Scientist: Our target, an HTH arsR-type domain-containing protein from Planctomycetaceae, poses a mixed chemical problem: acidic side chains lie beside greasy ones, across helices, strands and loops. Our nanobody has to accommodate both.

The target sequence is: MEEKTDASARPIECAEKLKVLGEPIRFRLIEALQAGSMAVGDLAELLELPLMLVSHHLKVLLEYGFVQRQKEGRFVYYSLGDDVLRMNKLNLGCCELSFPASEDQRTKSGGEPL

The starting nanobody, numbered sequentially along its chain, is: EVQLVESGGGLVQPGGSLRLSCTASGMTFPIALMGWYRQAPGNQRELAATILSTGLTYYADSVKGRFTISRDKNTVYLQMNSLKPEDTAVYYCHLMLPTGRFSNDHYWGQGTQVTVSS

Computed backbone of the complex, before any changes:
């Protein structure tokens, strides 16, 4: 096995995962799932998007390992994949993205932001 | 048992403001999200605003820029400014509890009436 395959494949693989997250709908789906698992219908309602469009984007996220799914009764639930998000970090396997800490953890009272 | 207590509804003139509040109690799981749905007569219940445990907020397009949702512990608030007659509806507090990796439960308040009269 040639060494050039590993070196050239790793940057391309990471770029592809970044393109997956760069799609605004898919990024919003990841953000929503940080709060916990949701059925496809719940996500579609939350984002105000057609169910088939949300389902399509979730399937892309599933293909690239960002989410997992399980049918429970009539509903299909999605959740973030194992080790995908931890402490404001998004693990792509090939790299890791860090996000600023949530300001809601610092809210003092009455819905007033800090 | 999970209970939701809503307050803050009422009658207001167009262009006016109201602030709704809802306090949740009796949970055995952390709240994943809290928010407000609304239902005008003859219409389906629709999401107005939601705030996630992560602090992210979501608004229906019809209320963006006019409504602000916020949360303090188990109490969620909806500040409604620049109210319009089409905002007239029963507003229902809503929460979701993450009961498992691939399961959750939803809870609803009894609703509070908001009337914007011209």
């Amino acid at each position: 096995m040639e060494e050039k395959t590993d070196a050239s494949a790793r940057p391309i693989e990471c770029a592809e995962k970044l393109k997956v997250l760069g799609e605004p709908i898919r990024f919003r789906l990841i953000e929503a799932l940080q709060a916990g698992s949701m059925a496809v219908g719940d996500l579609a309602e939350l984002l105000e998007l057609p169910l088939m469009l949300v389902s399509h984007h979730l399937k892309v996220l599933l293909e690239y390992g960002f989410v997992q799914r399980q049918k429970e009764g009539r509903f299909v639930y999605y959740s973030l994949g194992d080790d995908v998000l931890r402490m404001n970090k998004l693990n792509l396997g090939c790299c890791e993205l860090s996000f600023p800490a949530s300001e809601d953890q610092r809210t003092k009272s009455g819905g007033e932001p800090l | 048992e999970v209970q939701l207590v809503e307050s803050g509804g009422g009658l207001v003139q167009p262009g006016g403001s109201l602030r709704l509040s809802c306090t949740a109690s009796g949970m055995t799981f952390p709240i994943a999200l809290m928010g407000w749905y609304r239902q005008a007569p003859g219409n389906q219940r629709e999401l107005a605003a939601t705030i996630l445990s992560t602090g992210l907020t979501y608004y229906a397009d019809s209320v963006k820029g006019r409504f602000t949702i916020s949360r303090d512990k188990n109490t969620v608030y909806l500040q409604m400014n620049s109210l319009k007659p089409e905002d007239t509806a029963v507003y229902y507090c809503h929460l979701m509890l993450p009961t498992g990796r691939f399961s959750n439960d939803h809870y609803w308040g009894q609703g509070t009436q908001v009337t914007v009269s011209s």

Colleague: All the structures and outcomes here are computed predictions, untested by experiment. Each round mutates the nanobody and is compared with the best design so far.

Scientist: We begin with tyrosine in place of both Leu33, which grazes target Met38, and His106, which hydrogen-bonds to target Asp42. Is the predicted binding stronger, weaker or unchanged?

Colleague: Weaker, so the starting design stays. Tyr33 packs on Met38, and Tyr106 keeps the hydrogen bond while also packing on Asp42. These added contacts don't explain the decline.

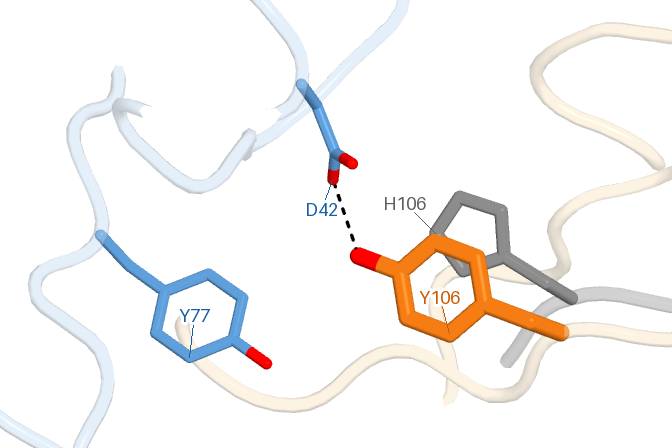
Tyrosine in place of His106 near Asp42 and Tyr77, with the old side chain gray, the new one orange and target residues blue. Here and below, any dashes link polar atoms that lie close in one sampled model; the discussion ignores those that don't recur across predictions.

Scientist: Take isoleucine in place of Asn104, which hydrogen-bonds to the target's Ser37 backbone, and lysine in place of His106, the partner of target Asp42. What does that do to predicted affinity?

Colleague: It reduces it sharply, and no reliable pose emerges. Isoleucine's side chain cannot hydrogen-bond, which may matter, but the lysine could also contribute.

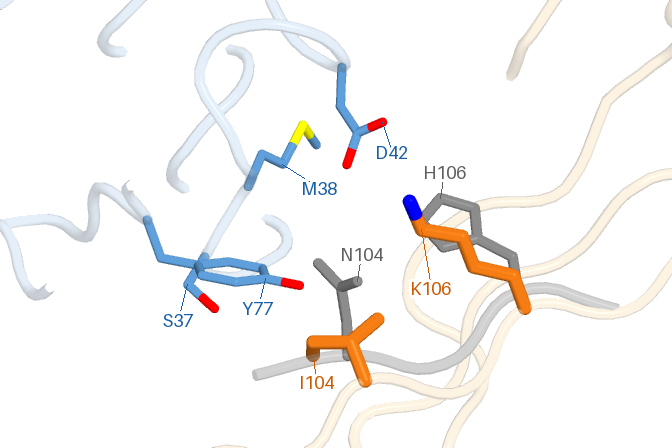
Isoleucine in place of Asn104 and lysine in place of His106, near target Ser37 and Asp42.

Scientist: Consider alanine in place of Leu56, asparagine in place of Tyr59 and valine in place of Asn104. The originals respectively pack on target Glu31, brush Glu48 and bond to Ser37. Is modelled binding better or worse?

Colleague: Far worse, with no dependable placement. Losing the amide of Asn104 is again a suspect, though the other mutations cloud that inference.

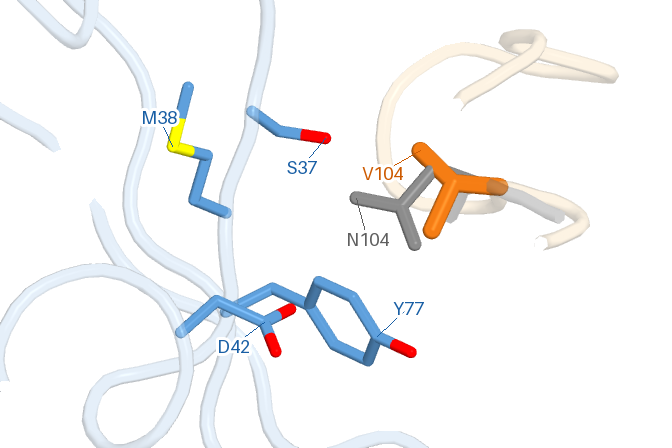
Valine in place of Asn104, near target Ser37, Met38 and Asp42.

Scientist: In CDR2, take leucine in place of Ile51, which skims target Asp104, and phenylalanine in place of Leu56, against target Glu31. Is that a predicted gain in affinity?

Colleague: No, it is a loss. Leu51 makes no lasting contact, and Phe56 still packs on Glu31. The nanobody's Tyr58 gains a hydrogen bond to the target's Arg28 backbone, while its Arg101 loses one to the Leu80 backbone. That may be a poor trade.

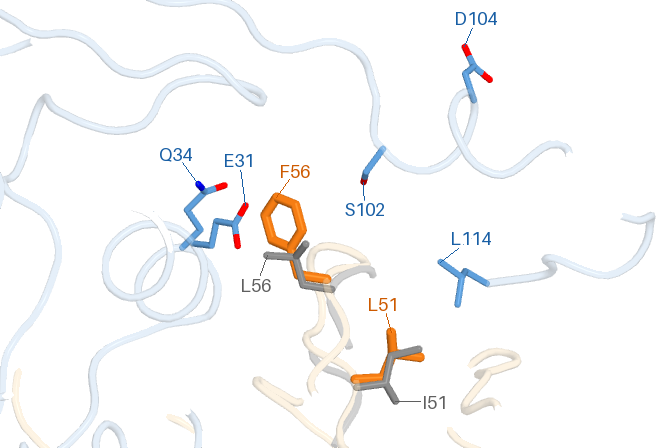
Phenylalanine in place of Leu56 and leucine in place of Ile51, with target Glu31 and Asp104.

Scientist: Now valine in place of Leu52, which rests on target Ala32 and Ala35, and leucine in place of Phe102, which covers target Gln68, Arg69, Gln70, Tyr77 and Ser79. Stronger, weaker or unchanged in the prediction?

Colleague: Much weaker, and the pose becomes uncertain. Both side chains shrink, so two separate patches plausibly lose packing at once.

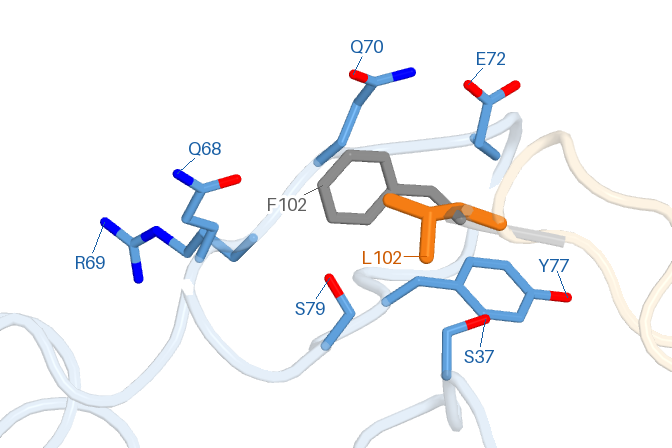
Leucine in place of Phe102, beside target Gln68, Gln70 and Tyr77.

Scientist: What happens to computed affinity with glutamine in place of the nanobody's Ala32 and arginine in place of Tyr59? The originals only graze target Ala35 and Glu48, respectively.

Colleague: It rises, and both mutations carry forward. Gln32, in CDR1, packs on target Ala35 and Gly36 and hydrogen-bonds to the backbone of Gly36 and Ser37. Arg59 has no steady partner. CDR3 gains packing on target Asp42 and Tyr77, although its Arg101 loses bonds to Ser37 and Gln68. An amide suits exposed loop backbone, so glutamine is the likelier contributor, but it isn't tested alone.

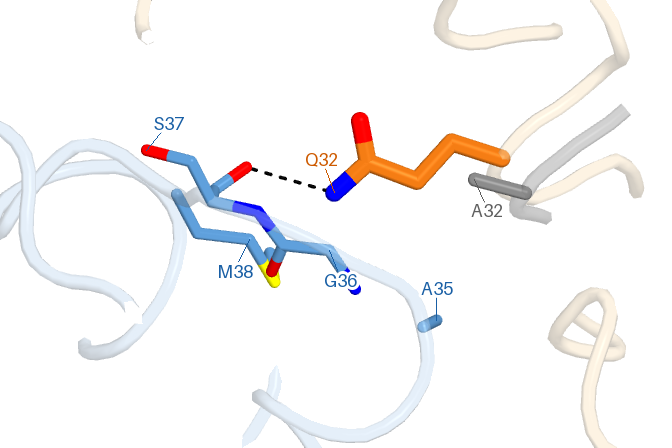
Glutamine in place of Ala32, beside target Ala35, Gly36 and Ser37.

Scientist: Take isoleucine in place of Thr50, lightly touching target Leu46, and tyrosine in place of Asn104, bonded to target Ser37. Is that expected to bind better or worse than the best design so far?

Colleague: Far worse, without a credible pose. Tyrosine can hydrogen-bond, but its long ring probably cannot reproduce asparagine's geometry. Ile50 may share the blame.

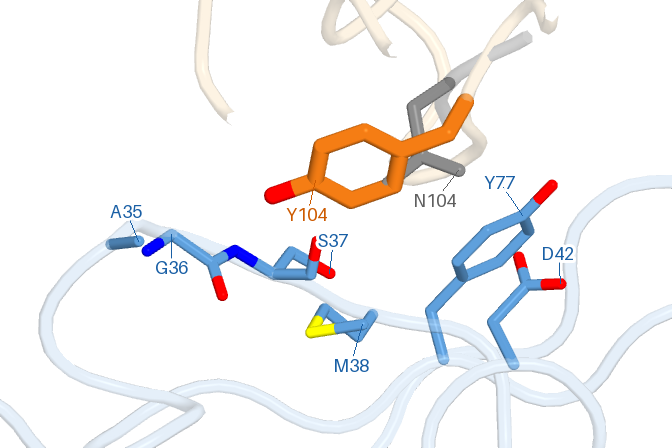
Tyrosine in place of Asn104, near target Gly36, Ser37 and Met38.

Scientist: Consider valine in place of Ile51, phenylalanine in place of Leu52 and glutamate in place of Tyr58. Ile51 has no regular partner, Leu52 sits on the two target alanines, and Tyr58 packs on target Leu46 and Leu47. Does predicted affinity improve?

Colleague: No, it falls steeply, and the complex has no trustworthy arrangement. A charge against two leucines is chemically unfavorable, and Phe52 might crowd the alanines.

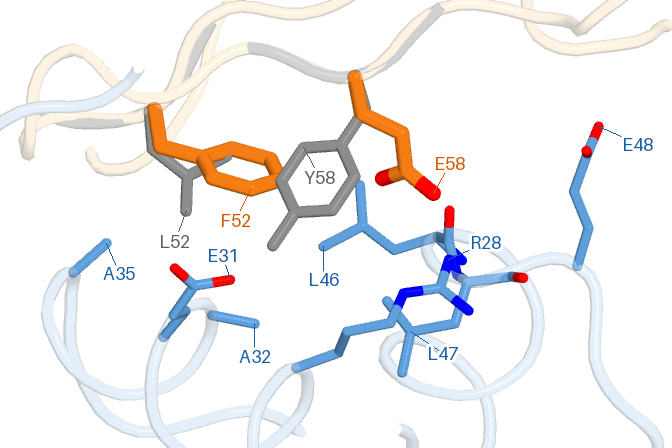
Phenylalanine in place of Leu52 and glutamate in place of Tyr58, near target Ala32, Ala35, Leu46 and Leu47.

Scientist: Pair phenylalanine in place of Leu52, on those alanines, with histidine in place of Gly55, which skims target Ser102. Would you sort the prediction as stronger, weaker or unchanged?

Colleague: Much weaker, with the pose unresolved. Phe52 recurs here without the glutamate, adding to the suspicion of crowding. However, glycine permits backbone angles that histidine resists, so CDR2's shape could also suffer.

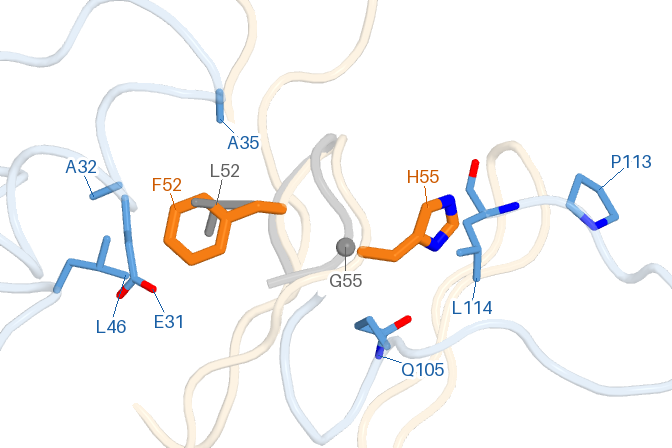
Phenylalanine in place of Leu52 and histidine in place of Gly55, near target Ala32, Ala35 and Gln105.

Scientist: Take leucine in place of Gln32, threonine in place of Leu56 and phenylalanine in place of Tyr58. The originals engage the target's Gly36 loop, Glu31 and leucine pair, respectively. What does that do to modelled affinity?

Colleague: It leaves it about level, so we keep the best design so far. Leu32 loses the hydrogen bonds, Thr56 still packs on Glu31, and Phe58 adds packing on target Arg28 and Ala32. The nanobody's Thr57 backbone also bonds to Arg28. Gains in CDR2 may offset the loss in CDR1.

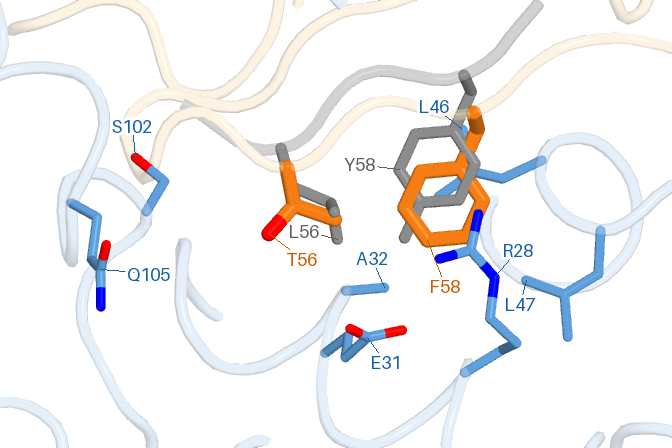
Phenylalanine in place of Tyr58 and threonine in place of Leu56, with target Arg28, Glu31, Leu46 and Leu47.

Scientist: Now tyrosine in place of Arg59, serine in place of Gly100 and tryptophan in place of Phe102. Of the originals, only Phe102 has steady contacts, packing on target Gln68, Gln70, Glu72 and Tyr77 and bonding through its backbone to Ser37. Better or worse predicted binding?

Colleague: Better, and all three carry forward. Trp102 keeps those contacts and adds target Arg69, Tyr78 and Ser79, while the nanobody's Thr50 regains packing on target Leu46. Tyr59 just brushes target Glu48, and Ser100 has no stable partner. The larger ring probably covers the strands more fully, though its effect isn't isolated.

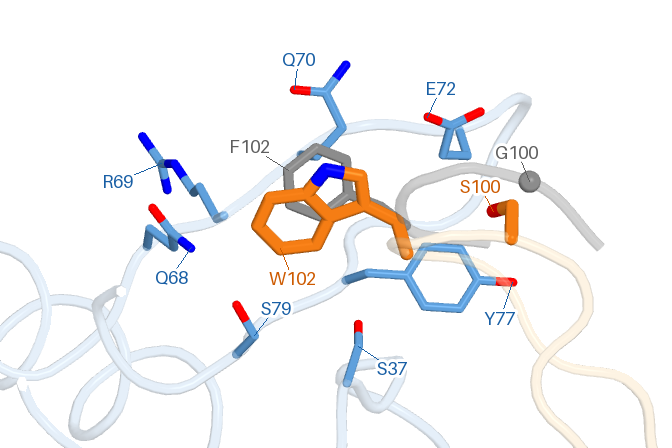
Tryptophan in place of Phe102 and serine in place of Gly100, near target Arg69, Gln70, Tyr77 and Ser79.

Scientist: Consider tryptophan in place of Thr50, leucine in place of Ser53 and threonine in place of Arg101. The originals respectively pack on target Leu46, graze Ala35 and form a salt bridge with Asp82. Is a gain in affinity predicted?

Colleague: No, a large loss, with no convincing pose. Threonine cannot form that salt bridge, and tryptophan may be too bulky against Leu46.

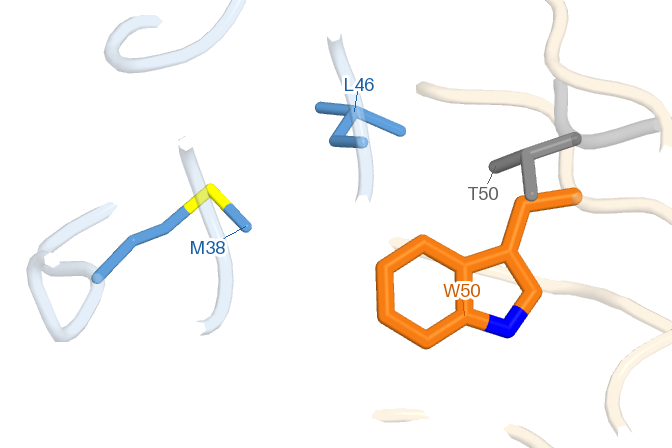
Tryptophan in place of Thr50, near target Met38 and Leu46.

Scientist: Take isoleucine in place of Leu33, grazing target Met38, valine in place of Gly55, without steady contact, and phenylalanine in place of Leu56, on target Glu31. Stronger, weaker or unchanged, as modelled?

Colleague: Much weaker, and the placement is unreliable. The earlier Phe56 variant kept a pose, so I suspect the other mutations, particularly a branched valine constraining the loop.

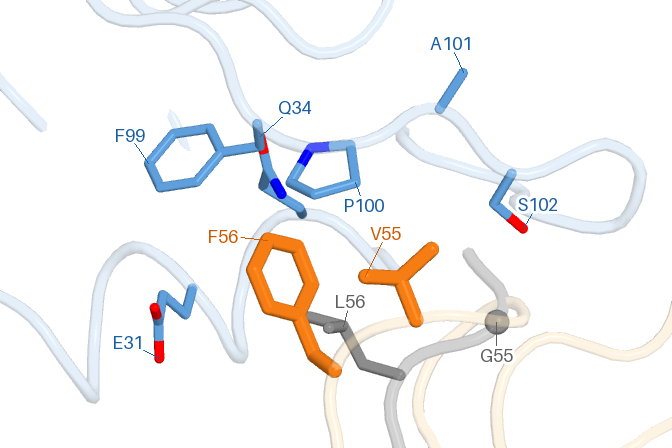
Phenylalanine in place of Leu56 and valine in place of Gly55, near target Glu31 and Gln34.

Scientist: Leu52 now packs on target Ala32, Ala35 and Leu46, and Trp102 spans the strands. What does alanine in place of Leu52, with phenylalanine in place of Trp102, do to expected affinity?

Colleague: It cuts it heavily, leaving no dependable pose. Earlier designs dock with Phe102, which points toward alanine underfilling the hydrophobic patch, perhaps compounded by the smaller ring.

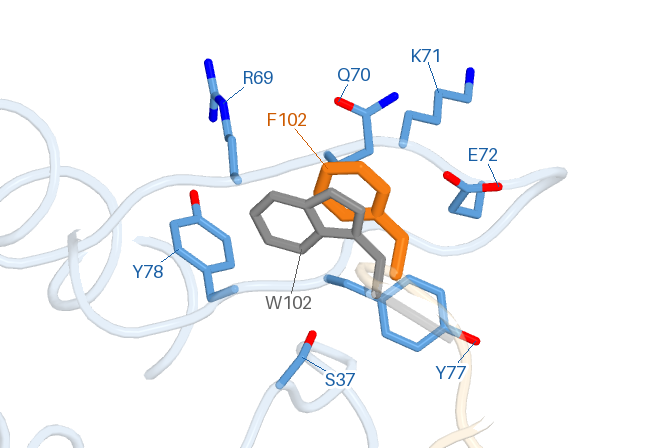
Phenylalanine in place of Trp102, beside target Arg69, Gln70 and Tyr77.

Scientist: Consider valine in place of Leu33, skimming target Met38, and alanine in place of Thr54, which packs on target Gln34 and Ala35. Is computed binding better or worse?

Colleague: Far worse. Val33 still skims Met38, while Ala54 loses the packing and hydrogen-bonds through its backbone to target Gln105. The lost packing may matter, though valine could alter the nanobody's internal fit.

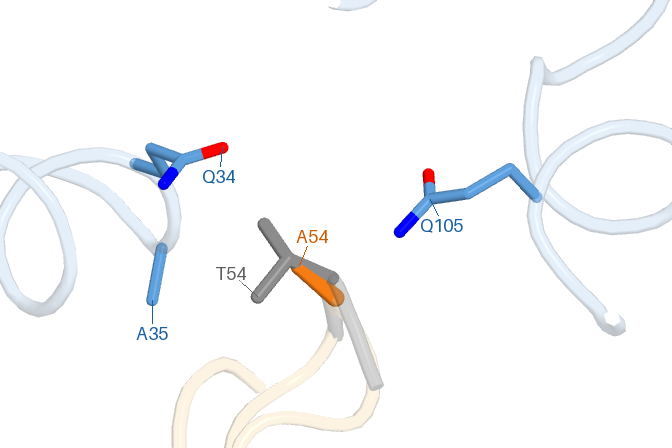
Alanine in place of Thr54, with target Gln34, Ala35 and Gln105.

Scientist: Take glycine in place of Pro30, serine in place of Gly55 and glycine in place of Ser103. Only Ser103 has a steady contact, with target Tyr77. Does predicted affinity improve?

Colleague: No, it drops greatly, and the pose shifts. Gly30 has no steady partner, Ser55 brushes target Glu31 and Gly103 brushes Ser37. The nanobody gains contacts with target Glu31 and Gln34, but its Gln32 lets go of Ala35 and Gly36. Moving glycines around probably changes the loop shapes.

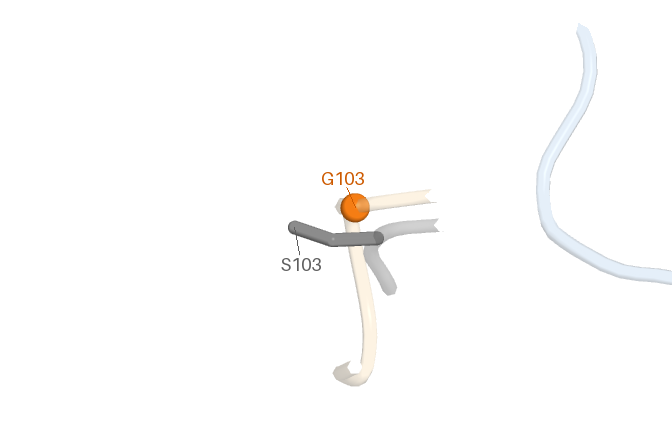
Glycine in place of Ser103, with no target residue close enough to draw.

Scientist: Now methionine in place of both Pro30, which has no lasting contact, and Leu52, on target Ala32, Ala35 and Leu46. Is the prediction stronger, weaker or unchanged?

Colleague: Much weaker, with no settled pose. Flexible methionine may fit the patch less snugly than leucine, and losing proline may loosen CDR1.

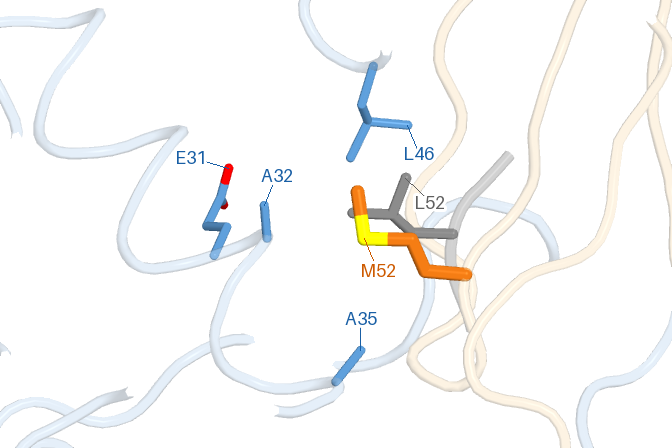
Methionine in place of Leu52, near target Ala32, Ala35 and Leu46.

Scientist: Which design comes out best overall?

Colleague: The one from round eleven, which differs from the start by Gln32, Ser100 and Trp102. It is predicted to bind far better, with moderate confidence in the interface.

Its sequence is: EVQLVESGGGLVQPGGSLRLSCTASGMTFPIQLMGWYRQAPGNQRELAATILSTGLTYYADSVKGRFTISRDKNTVYLQMNSLKPEDTAVYYCHLMLPTSRWSNDHYWGQGTQVTVSS

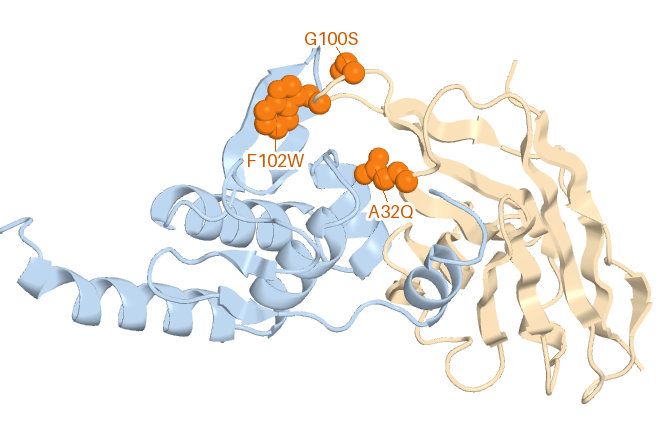
The whole final complex, with the target pale blue, the nanobody pale orange and side chains that differ from the start as orange spheres.

Scientist: So what does this target want from a binder?

Colleague: The predictions favor a broad aromatic at nanobody position 102 across the target's strands, and amides at 32 and 104 for the backbone around target Ser37. On the helices, they favor leucine at 52, an aromatic at 58 and small threonines at 50 and 54. Nanobody Tyr37, Arg101 and His106 supply polar or charged partners for target Glu45, Asp82 and Asp42, respectively.

They argue against replacing the nanobody's Leu52, Gly55 or Asn104, putting charge against the target's leucines, or giving up the salt bridge. Since the mutations always come in groups, each preference remains an inference.